Student: The target is the resolvase HTH domain-containing protein from unclassified Caudoviricetes.

Target sequence: MSKTGRPPALTDEQVKEIRELVEAGASQASVALRFQISRSLVSLICRGVRYPDAPGPITYSYSPRQTGQTA

Starting nanobody sequence: QLQLVESGGGLVQAGGSLRLSCTASGSTTSMGWFRQGPGKEREFVAYIFVGSGSTYYADSVKGRFTISRDNAKNTLYLQMNSLKSEDTAVYYCAARGPSNPGNHVWGKGTRVTVSS

The predicted pose of the binder on its target:
């Protein structure tokens, strides 16, 4: 578990905006920079792994191929 | 039954400006502009969240394009300045409503041609 760090606390509205932007087609890298979080965290947020109780569209992962490749 | 109607497209010389409009027929929670250039896939341009007013832009248009919204008229705008030939595309308005938060409703598009 990687819960011991001090990641930025995101509000429900920020999580919703991240999810909506990525679903709309904004790049995860640009969203990560905008919200000052890692690209990995953006991916986890959009898949519902992190912040599962927050609102916003969940991008269901059909393939993990992007997680093993450089952006 | 959310419907979107874009307008304001046309022919403009490089370096010029153009303002696109999109009127929504019902309530929206977020709205955005997308574009599809010749032989390309449709791409994200700019987005606005109606509640927070927060805006987001694709890197290719930052500093040149401004998204805004008139809440009273339920109308979305895209002010495009310093236009380049690579901005030539059909521009689409898209929105999410309260009843369909997972899917965009799309307009029919408005054509922008930037001549060099």
């Amino acid at each position: 578990m990687s819960k011991t760090g001090r990641p930025p606390a995101l509000t429900d509205e920020q999580v919703k905006e991240i999810r909506e932007l990525v679903e709309a087609g904004a790049s995860q890298a640009s969203v990560a920079l905008r919200f000052q979080i890692s690209r990995s965290l953006v991916s986890l947020i959009c898949r519902g792994v992190r912040y599962p109780d927050a609102p916003g569209p969940i991008t269901y992962s059909y393939s993990p191929r992007q997680t093993g490749q450089t952006a | 039954q959310l419907q979107l109607v874009e307008s304001g497209g046309g022919l403009v010389q490089a370096g010029g400006s153009l303002r696109l409009s999109c009127t929504a027929s019902g309530s929206t929670t977020s709205m955005g502009w997308f574009r599809q250039g010749p032989g390309k896939e449709r791409e994200f341009v700019a987005y606005i969240f109606v509640g927070s007013g927060s805006t987001y832009y694709a890197d290719s248009v930052k500093g040149r394009f401004t998204i805004s919204r008139d809440n009273a008229k339920n109308t979305l705008y895209l002010q495009m300045n310093s236009l380049k030939s690579e901005d030539t595309a059909v521009y689409y308005c898209a929105a999410r409503g309260p009843s369909n938060p997972g899917n965009h409703v799309w307009g029919k598009g408005t054509r922008v041609t930037v001549s060099s």

Tutor: Every structure and binding effect here is inferred by computation, and none is measured.

Student: Numbering sequentially along each chain, suppose the binder acquires Gly102 to Arg. Which way would binding move?

Tutor: Probably nowhere; the prediction stays flat. Gly102 only grazes the target's Glu23, and arginine finds no lasting partner. A positive charge near an acid does not guarantee a salt bridge. The starting design remains the running best.

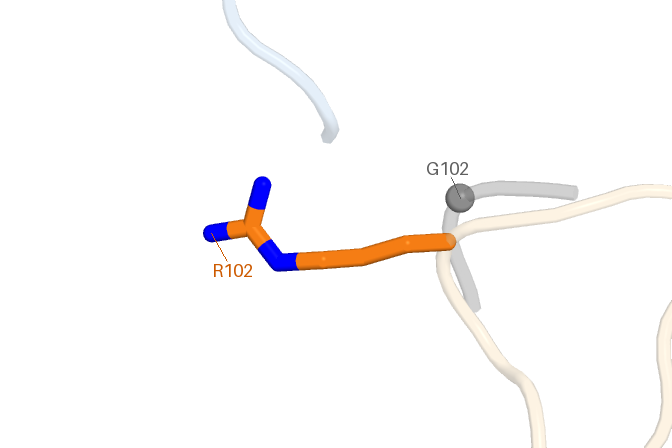
Gly102 to Arg, with the old side chain gray and the new one orange; target residues, blue in close-ups, are too distant to appear. The close-ups each come from a single predicted structure, whose polar contacts are dashed; the text goes by what most predictions agree on, which may be fewer bonds.

Student: After the binder's Tyr47 to Pro mutation, does binding go down?

Tutor: Yes, predicted binding goes down. Tyr47 rests against the target's Leu21 and Ala24, while the proline variant cannot be placed reliably. Proline removes the aromatic surface and may also distort the backbone, and either could explain the loss. Tyrosine stays.

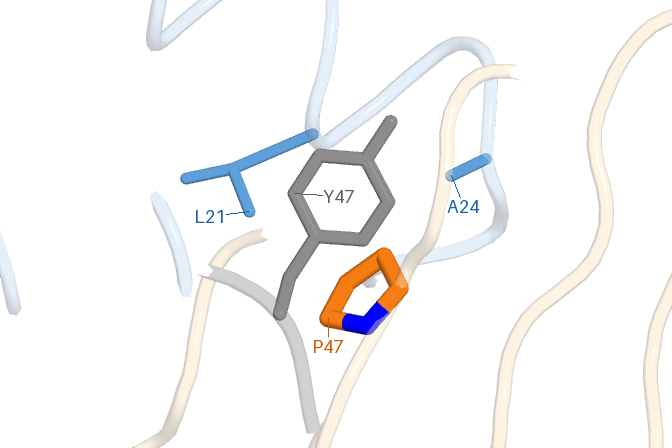
Tyr47 to Pro, with the target's Leu21 and Ala24.

Student: Does Ser52 to Asn in the binder improve recognition of the target?

Tutor: No, predicted recognition worsens sharply. Ser52 hydrogen-bonds to the target's Glu17, and with asparagine no convincing binding arrangement emerges. Asparagine can also donate hydrogen bonds, but its longer amide may not fit where the small hydroxyl does. Serine is kept.

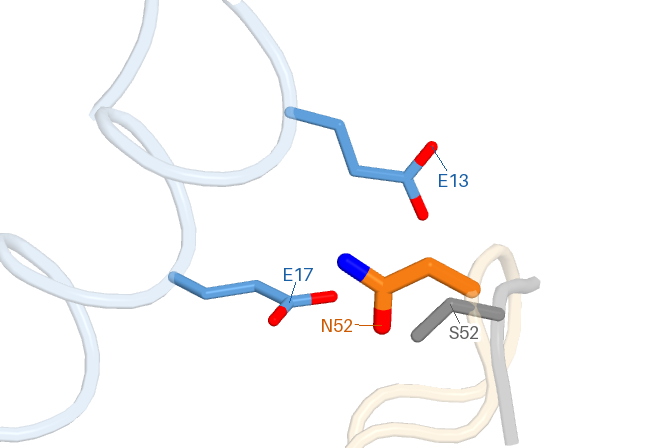
Ser52 to Asn, overlaid on the earlier pose, with the target's Glu13 and Glu17.

Student: If the running best acquires His104 to Arg, which direction would binding move?

Tutor: Upward, and by a large predicted margin. His104 lies against the target's Ala24, whereas arginine forms a salt bridge with neighbouring Glu23. Its length and dependable positive charge plausibly suit this acidic helix better than a mostly neutral histidine.

The binder also shifts, so that its Tyr47 hydrogen-bonds to the target's Glu20 and its Tyr56 meets the target's Phe35. The benefit may therefore extend beyond the salt bridge. Arg104 is carried forward.

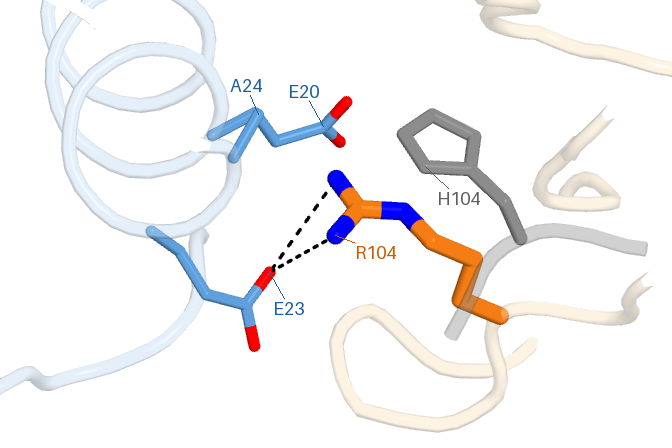
His104 to Arg, with the target's Glu20, Glu23 and Ala24.

Student: Does binding drop after the binder's Phe49 to Lys mutation?

Tutor: Yes, it is predicted to drop steeply. Phe49 lies across the target's Glu17, Glu20 and Leu21, and the lysine variant has no dependable pose. Lysine might look attractive beside glutamates, but their side chains also have nonpolar stems. With Leu21, these seem to form a surface better covered by a ring. Phenylalanine stays.

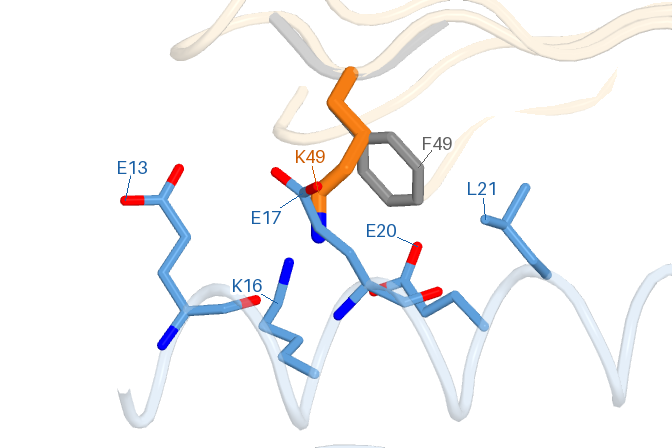
Phe49 to Lys, overlaid on the earlier pose, with target residues including Glu17, Glu20 and Leu21.

Student: Does Pro98 to Ala give the binder better recognition?

Tutor: No, modelled recognition is essentially unaffected. The pose shifts, but neither residue keeps in contact with the target. The binder's loop apparently does not need proline's rigidity here, and the running best is unchanged.

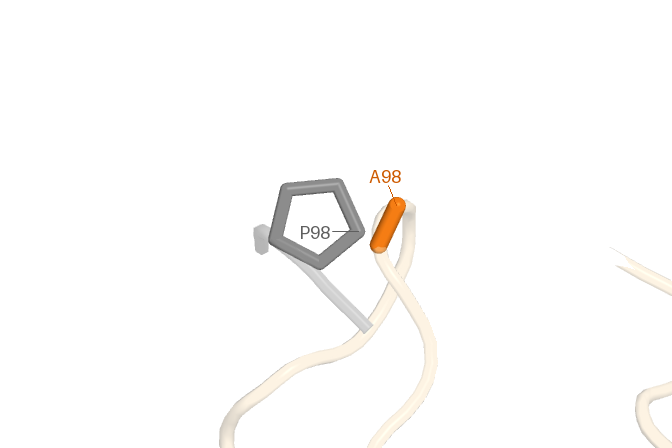
Pro98 to Ala, with no target residue near enough to show.

Student: Suppose the running best takes Arg104 to Lys. Where would binding go?

Tutor: Probably nowhere; it is computed to stay level. Lysine preserves the salt bridge to the target's Glu23, suggesting that positive charge matters more than arginine's particular shape.

As the pose adjusts, the binder's Tyr47, Arg96 and Asn100 gain packing against the target's Glu20, Pro57 and Pro55, respectively, while Arg96 loses a salt bridge to Glu20. The exchange brings no net advantage, so Arg104 remains.

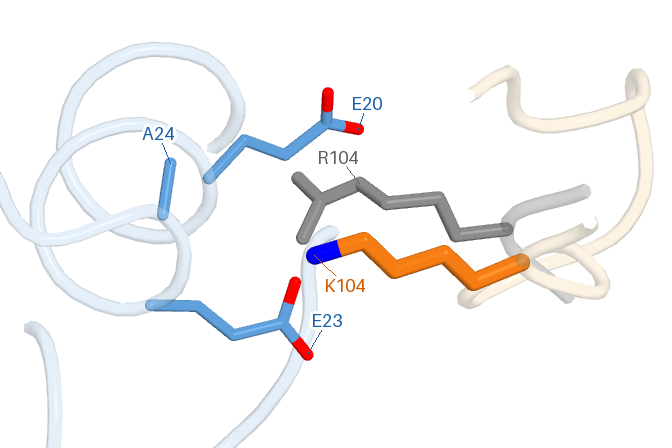
Arg104 to Lys, with the target's Glu20, Glu23 and Ala24.

Student: With Phe49 to Leu in the binder, does binding go down?

Tutor: Yes, far down in the prediction. Phenylalanine's fit against the target's Glu17, Glu20 and Leu21 gives way to an uncertain placement. Leucine is hydrophobic too, so that property alone seems insufficient; the ring's breadth and flatness probably matter. Phe49 is retained.

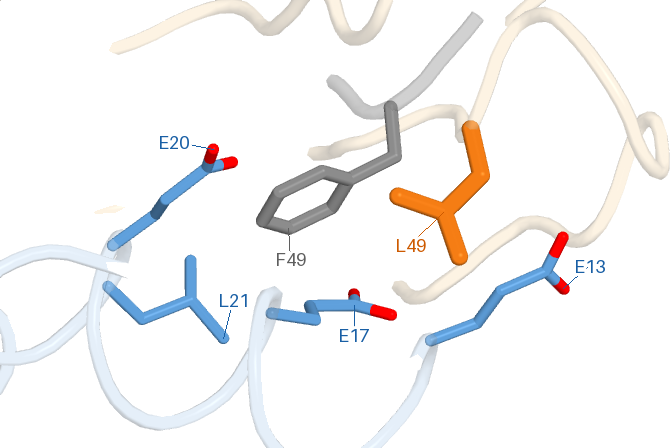
Phe49 to Leu, with the target's Glu13, Glu17, Glu20 and Leu21.

Student: Is the target better recognized when the binder has Thr55 to Met?

Tutor: No, predicted recognition is about the same. Thr55 has no persistent contact in the running best, while Met55 makes a backbone hydrogen bond to the target's Arg34. That bond needs no methionine, since threonine makes it in the starting design. The binder's Arg96 also loses its salt bridge to the target's Glu20. Threonine stays.

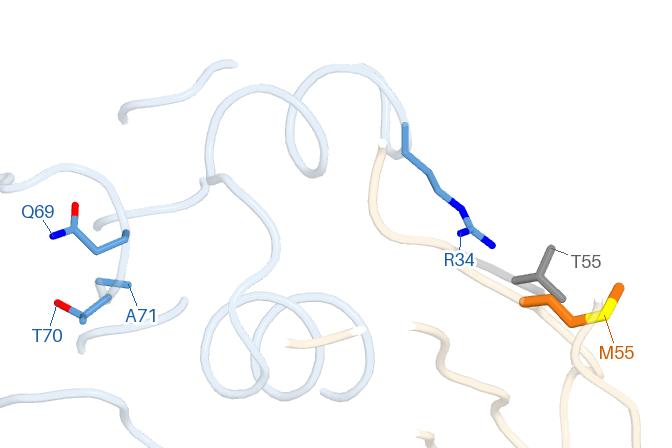
Thr55 to Met, with the target's Arg34, Gln69, Thr70 and Ala71.

Student: If Gly51 to Glu enters the running best, which way does binding move?

Tutor: Most likely neither way, by the prediction. Gly51 has no stable target contact, and glutamate brings a negative charge close to the target's Glu13. Repulsion would be a reasonable guess, and the contacts do not explain why no penalty appears. The mutation is not carried forward.

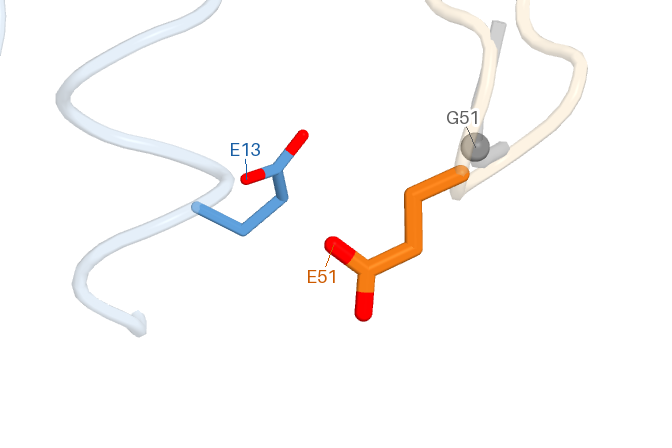
Gly51 to Glu, with the target's Glu13.

Student: After the binder's Ser52 to Thr mutation, does binding fall?

Tutor: No, it is predicted to hold level. Threonine keeps the hydrogen bond to the target's Glu17 and adds packing against Glu13. The pose shifts, and the binder's Arg104 settles against the target's Ala24. Taken with the asparagine trial, this suggests a preference for a short side chain bearing a hydroxyl, with room for an extra methyl. Ser52 remains.

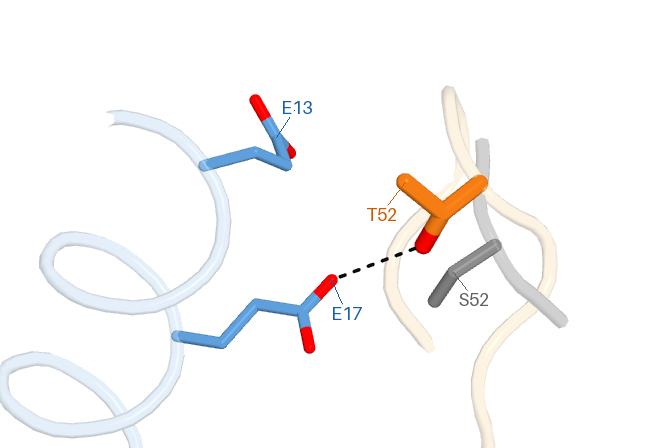
Ser52 to Thr, with the target's Glu13 and Glu17.

Student: Does Arg96 to Lys in the binder confer improved recognition?

Tutor: Yes, predicted recognition improves. Arg96 lies against the target's Glu20 and forms salt bridges with both Glu20 and Glu23. Lysine keeps the packing and the Glu23 bridge but gives up the Glu20 bridge. The binder repositions, and its Tyr47 gains packing against Glu20.

The slimmer lysine may let the surfaces settle together better. However, that Tyr47 contact also appears with Lys104 without a benefit, so the contacts do not fully explain the gain. Lys96 joins Arg104 in the running best.

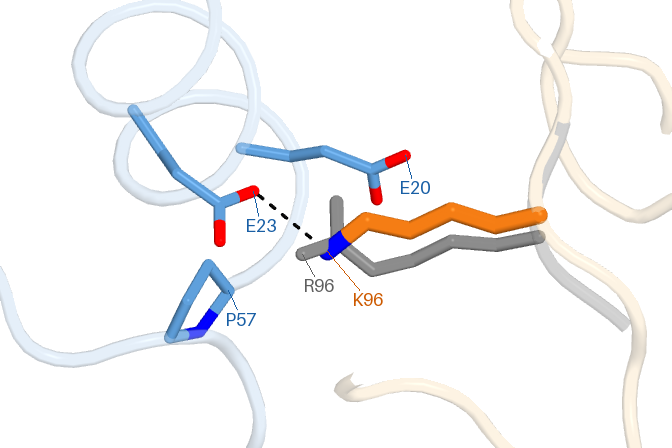
Arg96 to Lys, with the target's Glu20, Glu23 and Pro57.

Student: Were the running best to acquire Tyr56 to Lys, where would binding head?

Tutor: Downward, with a large predicted loss. Tyr56 nestles among the target's Leu21, the loop residue Ala26, and the helical residues Ser30, Val31 and Arg34. With lysine, the binder finds no trustworthy placement. A narrow, charged chain probably cannot fill this largely nonpolar patch, and Arg34 may repel it. Tyrosine is kept.

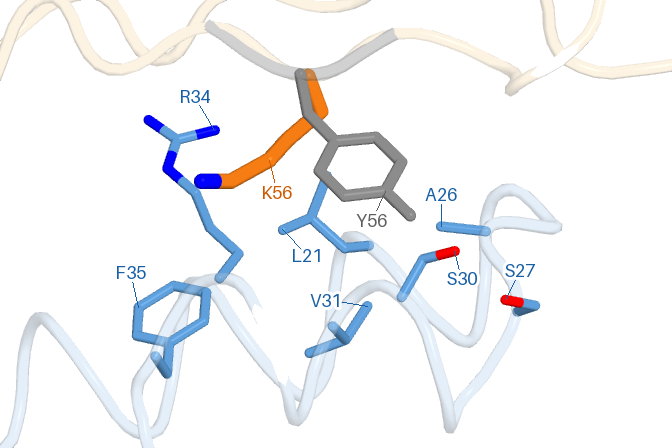
Tyr56 to Lys, overlaid on the earlier pose, with target residues including Leu21, Ala26, Ser30, Val31 and Arg34.

Student: Does binding weaken after Phe49 to Thr in the binder?

Tutor: Yes, it is expected to weaken greatly. The ring that covers the target's Glu17, Glu20 and Leu21 is gone, and the pose becomes unreliable. Threonine is probably too short to span that surface. Lysine, leucine and threonine differ chemically yet all fare badly, which points to the missing aromatic ring. Phe49 stays.

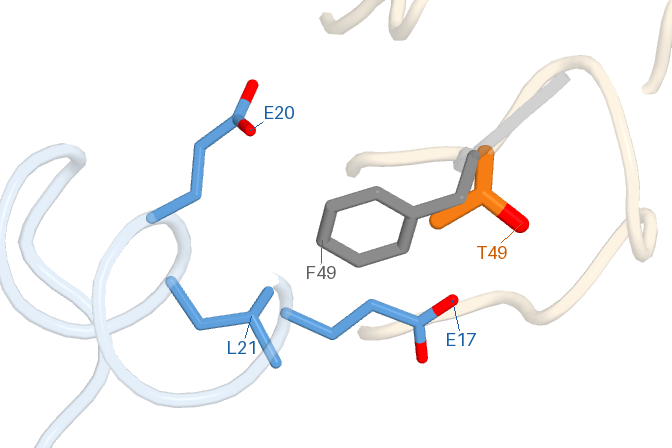
Phe49 to Thr, overlaid on the earlier pose, with the target's Glu17, Glu20 and Leu21.

Student: Does the binder's Arg104 to Asp mutation improve recognition?

Tutor: No, computed recognition becomes far worse. Arg104 pairs with the target's Glu23 and touches Ala24, while the aspartate variant yields no credible complex. A short acid cannot make that salt bridge and probably repels Glu23. This fits arginine and lysine doing about equally well here, and arginine is retained.

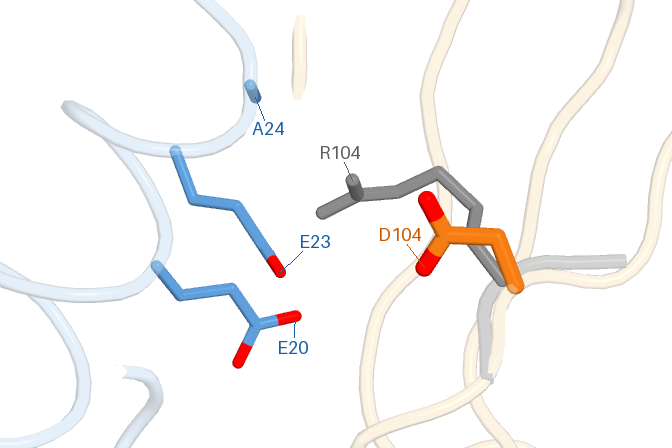
Arg104 to Asp, overlaid on the earlier pose, with the target's Glu20, Glu23 and Ala24.

Student: If the running best acquires Thr29 to Ala, which direction would binding move?

Tutor: Probably nowhere; predicted binding stays flat. Neither residue holds a contact with the target, so trimming this side chain appears to remove nothing the interface uses. Thr29 stays.

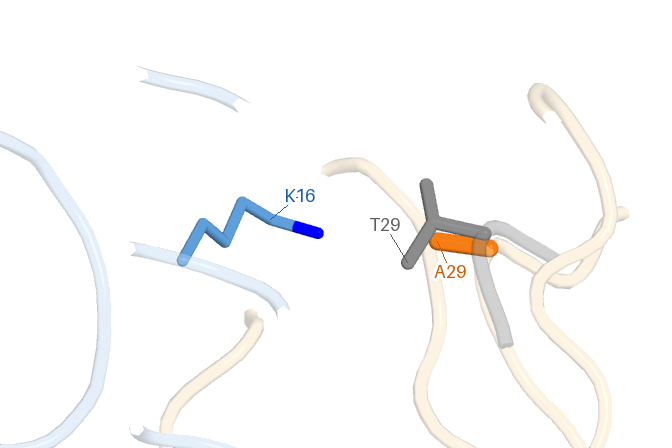
Thr29 to Ala, with the target's Lys16.

Student: Which design comes out best overall?

Tutor: The one combining His104 to Arg and Arg96 to Lys. It is predicted to bind far better than the start, with moderate confidence in the modelled interface.

Its sequence is: QLQLVESGGGLVQAGGSLRLSCTASGSTTSMGWFRQGPGKEREFVAYIFVGSGSTYYADSVKGRFTISRDNAKNTLYLQMNSLKSEDTAVYYCAAKGPSNPGNRVWGKGTRVTVSS

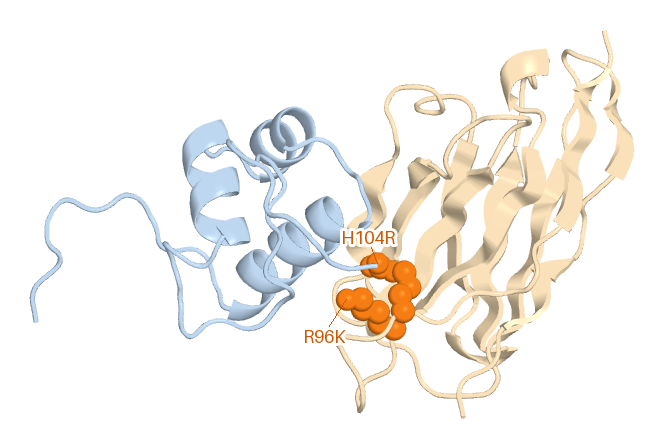
The whole final complex, with the target pale blue, the binder pale orange, and the binder's Lys96 and Arg104 side chains as orange spheres.

Student: What does this target want from a binder?

Tutor: The predictions favor aromatic packing around the target's Leu21 and Ala24, with positive charge beside its Glu23. The binder's Tyr47, Phe49 and Tyr56 appear to carry the packing, and Tyr47 also hydrogen-bonds to the target's Glu20. The binder's Phe34 and Phe44 add packing and its Ser30 bonds to Glu20, though no trial probes those positions.

For the binder's polar contacts, the predictions favor arginine or lysine at 104 and lysine over arginine at 96, both pairing with the target's Glu23, plus serine or threonine at 52 for the target's Glu17. The mutations tried at binder positions 29, 51, 55, 98 and 102 make little difference. The predictions argue against an acid at 104, asparagine at 52, proline at 47, and giving up the rings at 49 or 56, even where a positive charge looks like a match for nearby glutamates.